User: The target is cytochrome C from Alphaproteobacteria: MMTAVLLTAPANAFDVMRPDYGGRVEQYQARLARAEARGEQIRIGPTECDSSCTLYLAAHNSCVSEGAVFGFHAPWFGGPDGGVVDPRMTAVFAAHYKPALRQAFLAHVRRNGNQAPGPMLRITGRQLAAYGYRLC
The starting nanobody is: QVQLQESGGGLVQAGGSLRLSCAASGSGFESYAVGWYRQAPGKQREFVAISFDSYIYYAGSVKGRFTISRDNAKNTVYLQMNSLEPEDTAVYYCNVLTITGSYWGQGTQVTVSA

Backbone model:
Amino acid sequence: MMTAVLLTAPANAFDVMRPDYGGRVEQYQARLARAEARGEQIRIGPTECDSSCTLYLAAHNSCVSEGAVFGFHAPWFGGPDGGVVDPRMTAVFAAHYKPALRQAFLAHVRRNGNQAPGPMLRITGRQLAAYGYRLC
Amino acid sequence: QVQLQESGGGLVQAGGSLRLSCAASGSGFESYAVGWYRQAPGKQREFVAISFDSYIYYAGSVKGRFTISRDNAKNTVYLQMNSLEPEDTAVYYCNVLTITGSYWGQGTQVTVSA
Repeated sequence: MMTAVLLTAPANAFDVMRPDYGGRVEQYQARLARAEARGEQIRIGPTECDSSCTLYLAAHNSCVSEGAVFGFHAPWFGGPDGGVVDPRMTAVFAAHYKPALRQAFLAHVRRNGNQAPGPMLRITGRQLAAYGYRLC
Repeated sequence: QVQLQESGGGLVQAGGSLRLSCAASGSGFESYAVGWYRQAPGKQREFVAISFDSYIYYAGSVKGRFTISRDNAKNTVYLQMNSLEPEDTAVYYCNVLTITGSYWGQGTQVTVSA
């Protein structure tokens, strides 16, 4: 007796399954906006997600793997004299985070002054669950 | 859509003070990053001050002289400008940052005479 297997439609998801060290903020904001418009779930796998990759945490239907490692730092603009924290873009980044993570991020920015690049604040997906993020 | 209305600009002598206000429409004001920018004739718009949650930051040229504040109950952000210098002459713009975009007011002129 053969059991019929119903094929389900593929999940409407965008997966981050390889290390993502960030990049141009506008590209990540556009991808986030596209996911929101299409109802895609952004799923962060057990990998590194740094800098502008962390902007994906703003997706209403996101989830994070417990083993994911997120790297947070203030964005900056650089020159021959080194980088200076970009206060406008710092506020943009902070606005993408839930309140508890936002407070941790902004405290980290204050502790490291406004010279960049600074050290990253690293938070695991398990730790993000305490900030209200959904685990995958 | 956020609409912004600046007020409080004018002509003032060097060493004087002005207080700019920016009233914002819409709900959720307390979750916005709010800021002030300025543009002198023939110059690019430059950052002055920003307030977001616990984050307050000033351009070096105005630190110690200008103070940003906000009243979330009135959906209003302020810029108190003290010890004004002729170099502070510019159109001052209010800016609101949300997750979905950036919104600008029409600007208010500040002119500081020697």
Where is the site?

Advisor: It is a helical surface that includes the target's Gln29, Pro87, Arg88, Ala91, Ala95, Arg102, Leu106 and Arg110. Numbering is sequential along each chain, with no antibody scheme. Every structure and outcome here is a model's prediction, not a laboratory measurement. Each variant is compared with its parent, the best design so far.

User: Is binding lower or higher after swapping the binder's phenylalanine 52 to tyrosine and tyrosine 55 to phenylalanine?

Advisor: Lower, by prediction, so the starting design remains the parent. These swaps move a hydroxyl between two CDR2 rings. Neither design docks convincingly, so contacts cannot explain the difference.

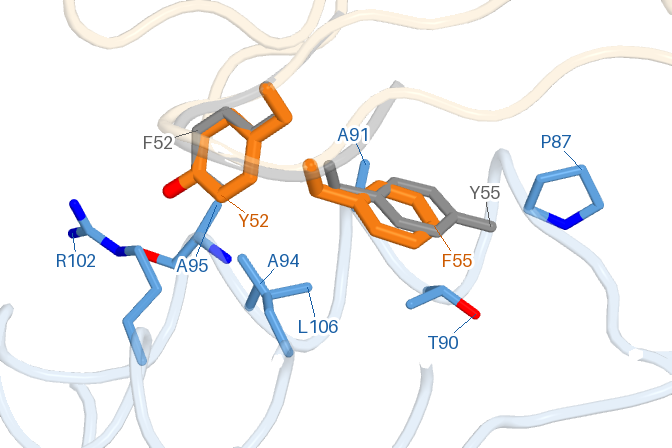
Phenylalanine 52 to tyrosine and tyrosine 55 to phenylalanine near the target's Pro87, Ala91 and Arg102, with old side chains gray, new ones orange and target residues blue. Here and below, any dashes link polar atoms that lie close in one sampled model; the text goes by what most predictions agree on, which may be fewer bonds.

User: Evaluate glycine 101 to serine: better, worse or equivalent?

Advisor: A far better predicted binder, and the new parent. The nanobody now docks, although Ser101 makes no consistent target contact. Serine is less flexible than glycine and may steady CDR3.

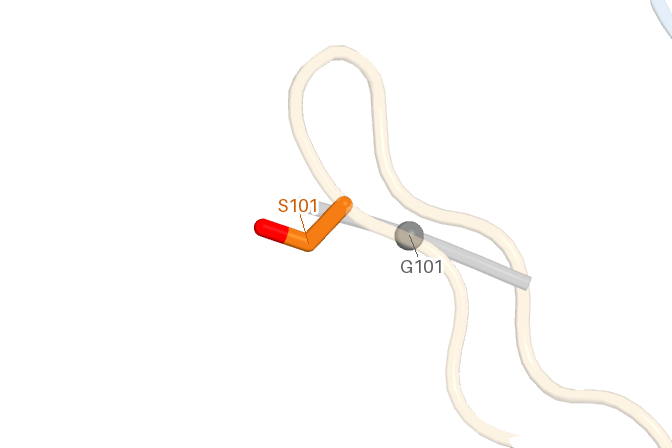
Glycine 101 to serine, with no target residue close enough to draw.

User: Would serine 54 to aspartate help or hurt?

Advisor: Neither, really, in the prediction, so Ser54 stays. In CDR2, its hydrogen bond to the target's Arg110 becomes a salt bridge. The cost of stripping water from the charges may offset their attraction.

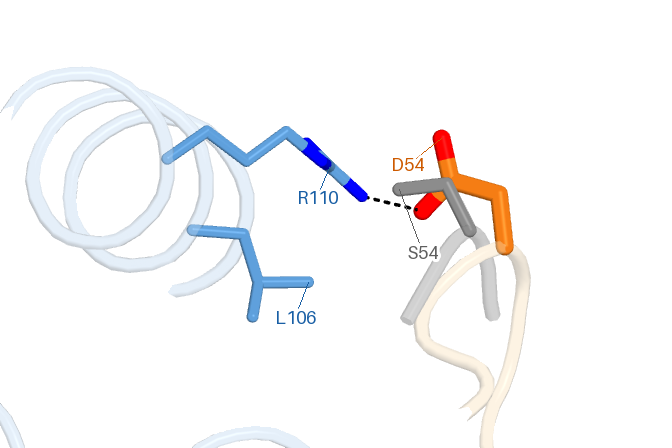
Serine 54 to aspartate beside the target's Leu106 and Arg110.

User: My colleague thinks tyrosine 55 to glutamine binds more poorly than the parent. Is that true?

Advisor: Yes, it is predicted to be far worse, and Tyr55 stays. The ring rests against the target's Pro87, Thr90, Ala91 and Leu106, whereas the variant has no reliable pose. Polar, flexible glutamine probably covers this largely nonpolar patch poorly.

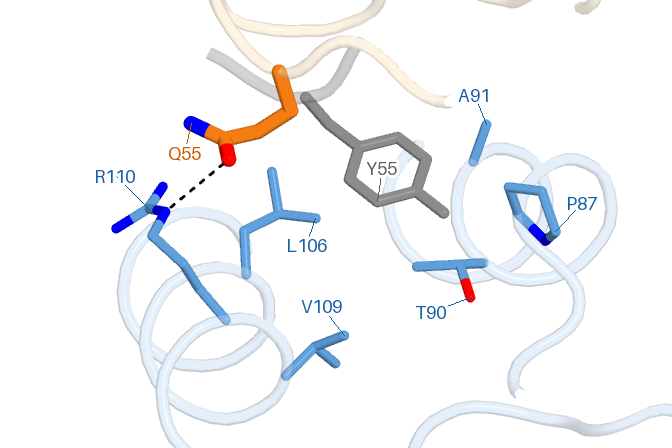
Tyrosine 55 to glutamine near the target's Pro87, Thr90, Ala91 and Leu106.

User: Does serine 102 to glutamate enhance binding?

Advisor: Yes, it enhances predicted binding and is carried forward. In CDR3, serine has no lasting contact, but the longer, negative glutamate forms a salt bridge with the target's Arg88, a likely source of the gain.

Packing shifts too. The binder's Phe52, Asp53 and Ile99 gain contacts with the target's Ala91, Arg102 and Ala95, respectively. The binder's Ala33 and Ile50 stop packing against Ala91, and Ile50 also leaves Arg88.

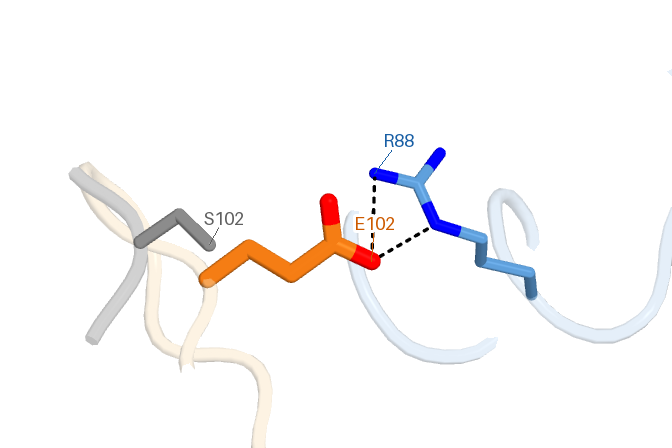
Serine 102 to glutamate beside the target's Arg88.

User: Is binding lower or higher with the binder's alanine 33 to valine and serine 54 to threonine?

Advisor: Higher, as modelled, making this the parent. In CDR1, alanine only grazes the target's Ala91, while the larger valine packs against it. Thr54 loses serine's hydrogen bonds to the target's Gln103 and Arg110, just brushing Leu106 and Arg110. The binder's Ile50, Tyr55 and Leu97 gain packing with Arg88, Ala91 and Val92, respectively. A snugger fit may outweigh the lost bonds, but neither swap is tested alone.

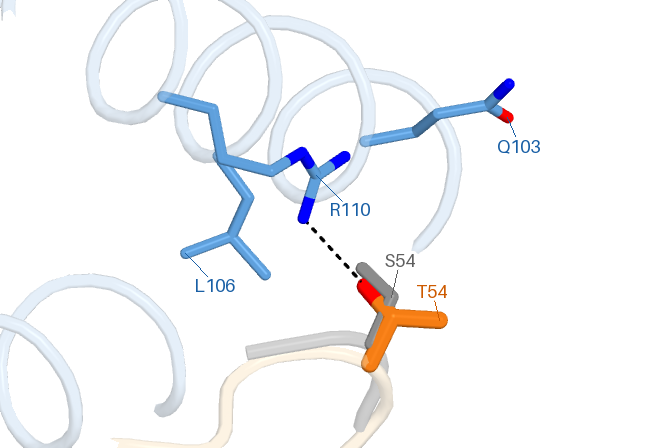
Serine 54 to threonine near the target's Gln103, Leu106 and Arg110.

User: How do you rate isoleucine 50 to valine with phenylalanine 52 to tryptophan?

Advisor: A far worse predicted binder, so neither is kept. In the parent's CDR2, Ile50 lies against the target's Arg88, and Phe52 against Ala94, Ala95 and Arg102. The variant has no dependable pose. Valine could leave a gap, or tryptophan could crowd the helix.

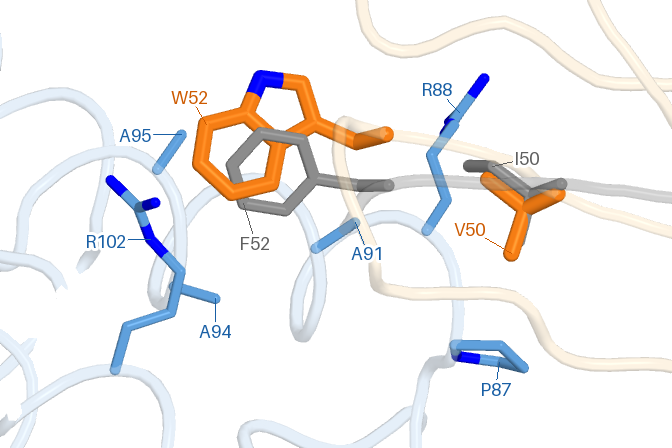
Isoleucine 50 to valine and phenylalanine 52 to tryptophan near the target's Arg88, Ala94, Ala95 and Arg102.

User: Would tyrosine 55 to threonine with glutamate 102 to histidine help or hurt?

Advisor: They are predicted to hurt badly, and the parent stands. The model cannot place this variant confidently. Threonine is probably too short for the target patch Tyr55 covers, and histidine lacks the negative charge that pairs with Arg88. Either could be responsible.

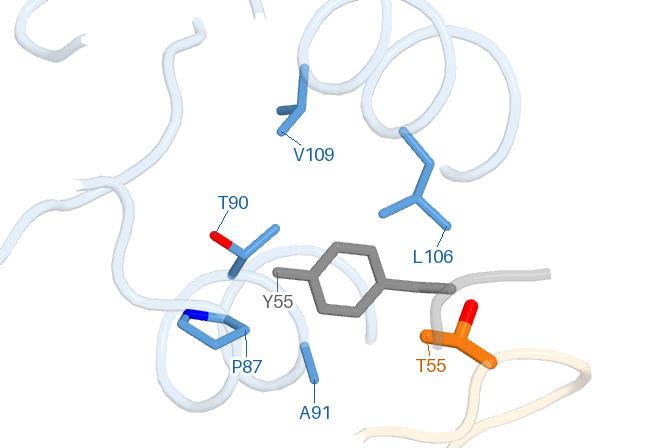
Tyrosine 55 to threonine near the target's Pro87, Thr90, Ala91 and Leu106.

User: My colleague expects weaker binding from tyrosine 55 to methionine with isoleucine 99 to phenylalanine. Do you agree?

Advisor: Yes, predicted binding is much weaker, so both are dropped. Besides replacing Tyr55's ring, this alters CDR3 where Ile99 nestles against the target's Ala95 and His96. No clear pose remains. Both new residues are hydrophobic, which suggests shape matters too.

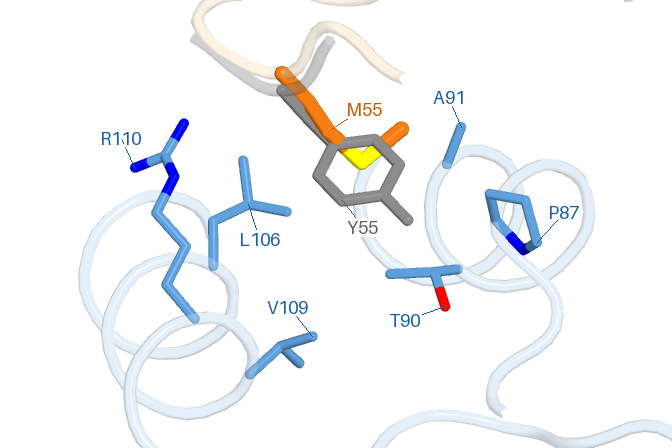
Tyrosine 55 to methionine near the target's Pro87, Thr90, Ala91 and Leu106.

User: Does combining phenylalanine 52 to methionine, aspartate 53 to tryptophan, threonine 54 to serine and glutamate 102 to aspartate enhance binding?

Advisor: No, it sharply reduces predicted binding, and the parent is unchanged. Docking becomes uncertain. The swaps remove Phe52's ring, abolish Asp53's salt bridge to the target's Arg102, trim Thr54 near Leu106 and shorten the acid that reaches Arg88. Their effects cannot be separated.

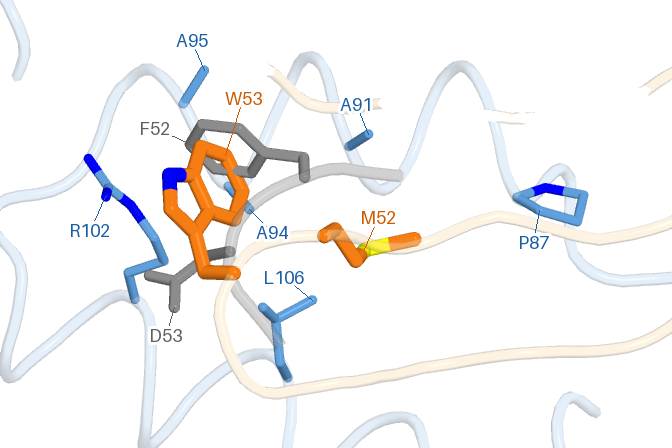
Phenylalanine 52 to methionine and aspartate 53 to tryptophan near the target's Ala94, Ala95 and Arg102.

User: Is binding lower or higher after tyrosine 55 to methionine alone?

Advisor: Far lower, by prediction, so Tyr55 remains. This swap suffices to unsettle the pose even with Ile99 intact. A flexible hydrophobic chain apparently cannot replace the broad ring spanning the target's Pro87, Thr90, Ala91 and Leu106.

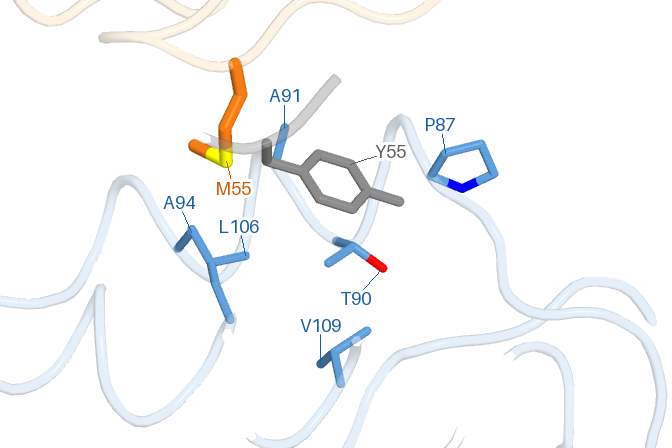
Tyrosine 55 to methionine beside the target's Pro87, Ala91, Ala94 and Leu106.

User: Is threonine 100 to isoleucine better, worse or equivalent?

Advisor: Worse in the prediction, so Thr100 stays. Neither residue touches the target consistently from this CDR3 position, leaving the drop unexplained by contacts.

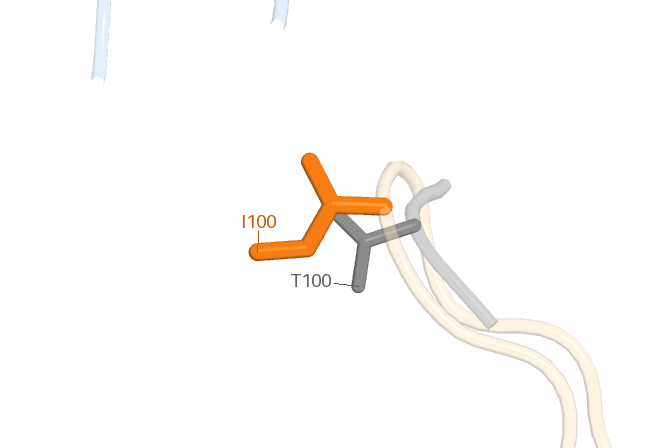
Threonine 100 to isoleucine, with no target residue within drawing range.

User: Would tyrosine 55 to arginine help or hurt?

Advisor: It is expected to hurt greatly and is not kept. The ring's packing gives way to an uncertain pose. Arginine probably fits the nonpolar patch poorly, and brings positive charge near the target's Arg110.

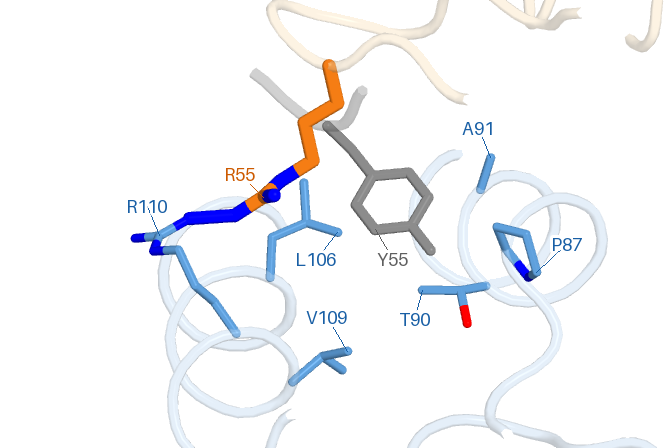
Tyrosine 55 to arginine near the target's Pro87, Leu106 and Arg110.

User: My colleague thinks serine 31 to lysine, tyrosine 57 to alanine, leucine 97 to valine and threonine 98 to arginine together weaken binding. Is that so?

Advisor: No, predicted binding is stronger, and all four enter the parent. Positions 31 in CDR1 and 98 in CDR3 have no stable target contact before or after. In CDR2, Ala57 still meets the target's Pro87, so that ring seems dispensable. Val97 only skims Arg88 and Val92, where leucine packs.

Meanwhile, the binder's Tyr37 gains packing against Arg88, and Thr100 against Gln29. Smaller side chains may let the nanobody settle differently, but no single swap can be credited.

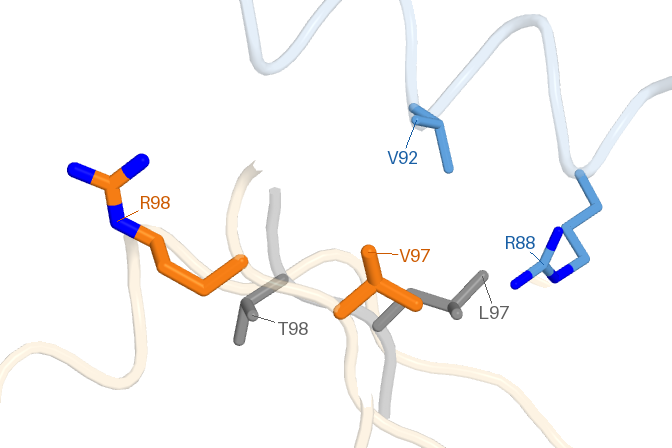
Leucine 97 to valine and threonine 98 to arginine near the target's Arg88 and Val92.

User: Does phenylalanine 52 to asparagine enhance binding?

Advisor: No, predicted binding falls steeply, and Phe52 stays. The variant has no trustworthy pose. Small, polar asparagine probably cannot reproduce the ring's fit against the target's Ala94, Ala95 and Arg102.

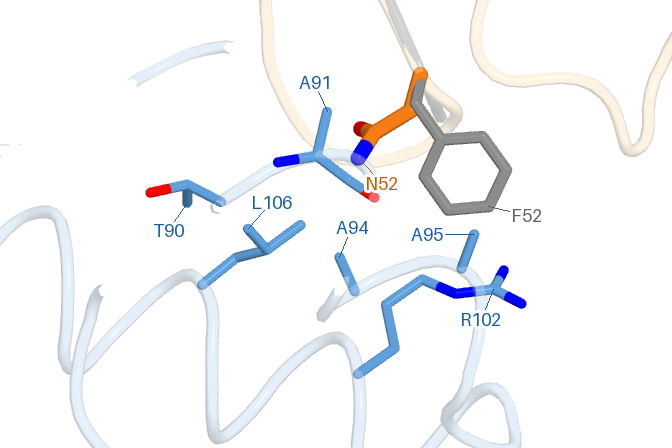
Phenylalanine 52 to asparagine, laid onto the earlier design's pose, near the target's Ala94, Ala95 and Arg102.

User: Which design is best overall?

Advisor: The current parent, with a confidently modelled interface and far better predicted binding than the start. It carries Lys31, Val33, Thr54, Ala57, Val97, Arg98, Ser101 and Glu102.

Its sequence is: QVQLQESGGGLVQAGGSLRLSCAASGSGFEKYVVGWYRQAPGKQREFVAISFDTYIAYAGSVKGRFTISRDNAKNTVYLQMNSLEPEDTAVYYCNVVRITSEYWGQGTQVTVSA

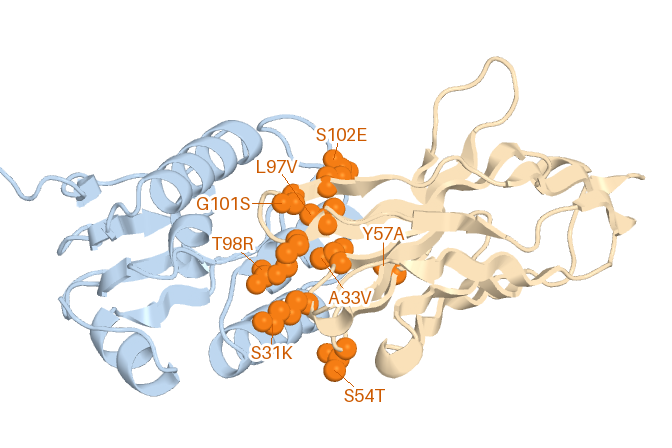
The final complex, with the target pale blue, the binder pale orange and side chains that differ from the start as orange spheres.

User: What does this target want from a binder?

Advisor: The predictions favor two CDR2 rings against its helical surface: Tyr55 over Pro87, Thr90, Ala91 and Leu106, and Phe52 over Ala94, Ala95 and Arg102. Nonpolar binder residues surround them, with Val33 on Ala91, and Phe47, Ile50 and Ala57 on Pro87.

They also favor acids facing two target arginines: the binder's Glu102 at Arg88, which Tyr37 also hydrogen-bonds, and Asp53 at Arg102. At Arg110, a neutral hydrogen bond from Thr54 appears sufficient. In CDR3, Ile99 packs against the target's Ala58 and His96, Thr100 meets its Gln29 and Ala33, and serine is preferred to glycine at 101.

The predictions argue against glutamine, methionine or arginine at binder position 55, asparagine at 52 and isoleucine at 100. Every variant that replaces either CDR2 ring fares worse in the model, though many carry other swaps too.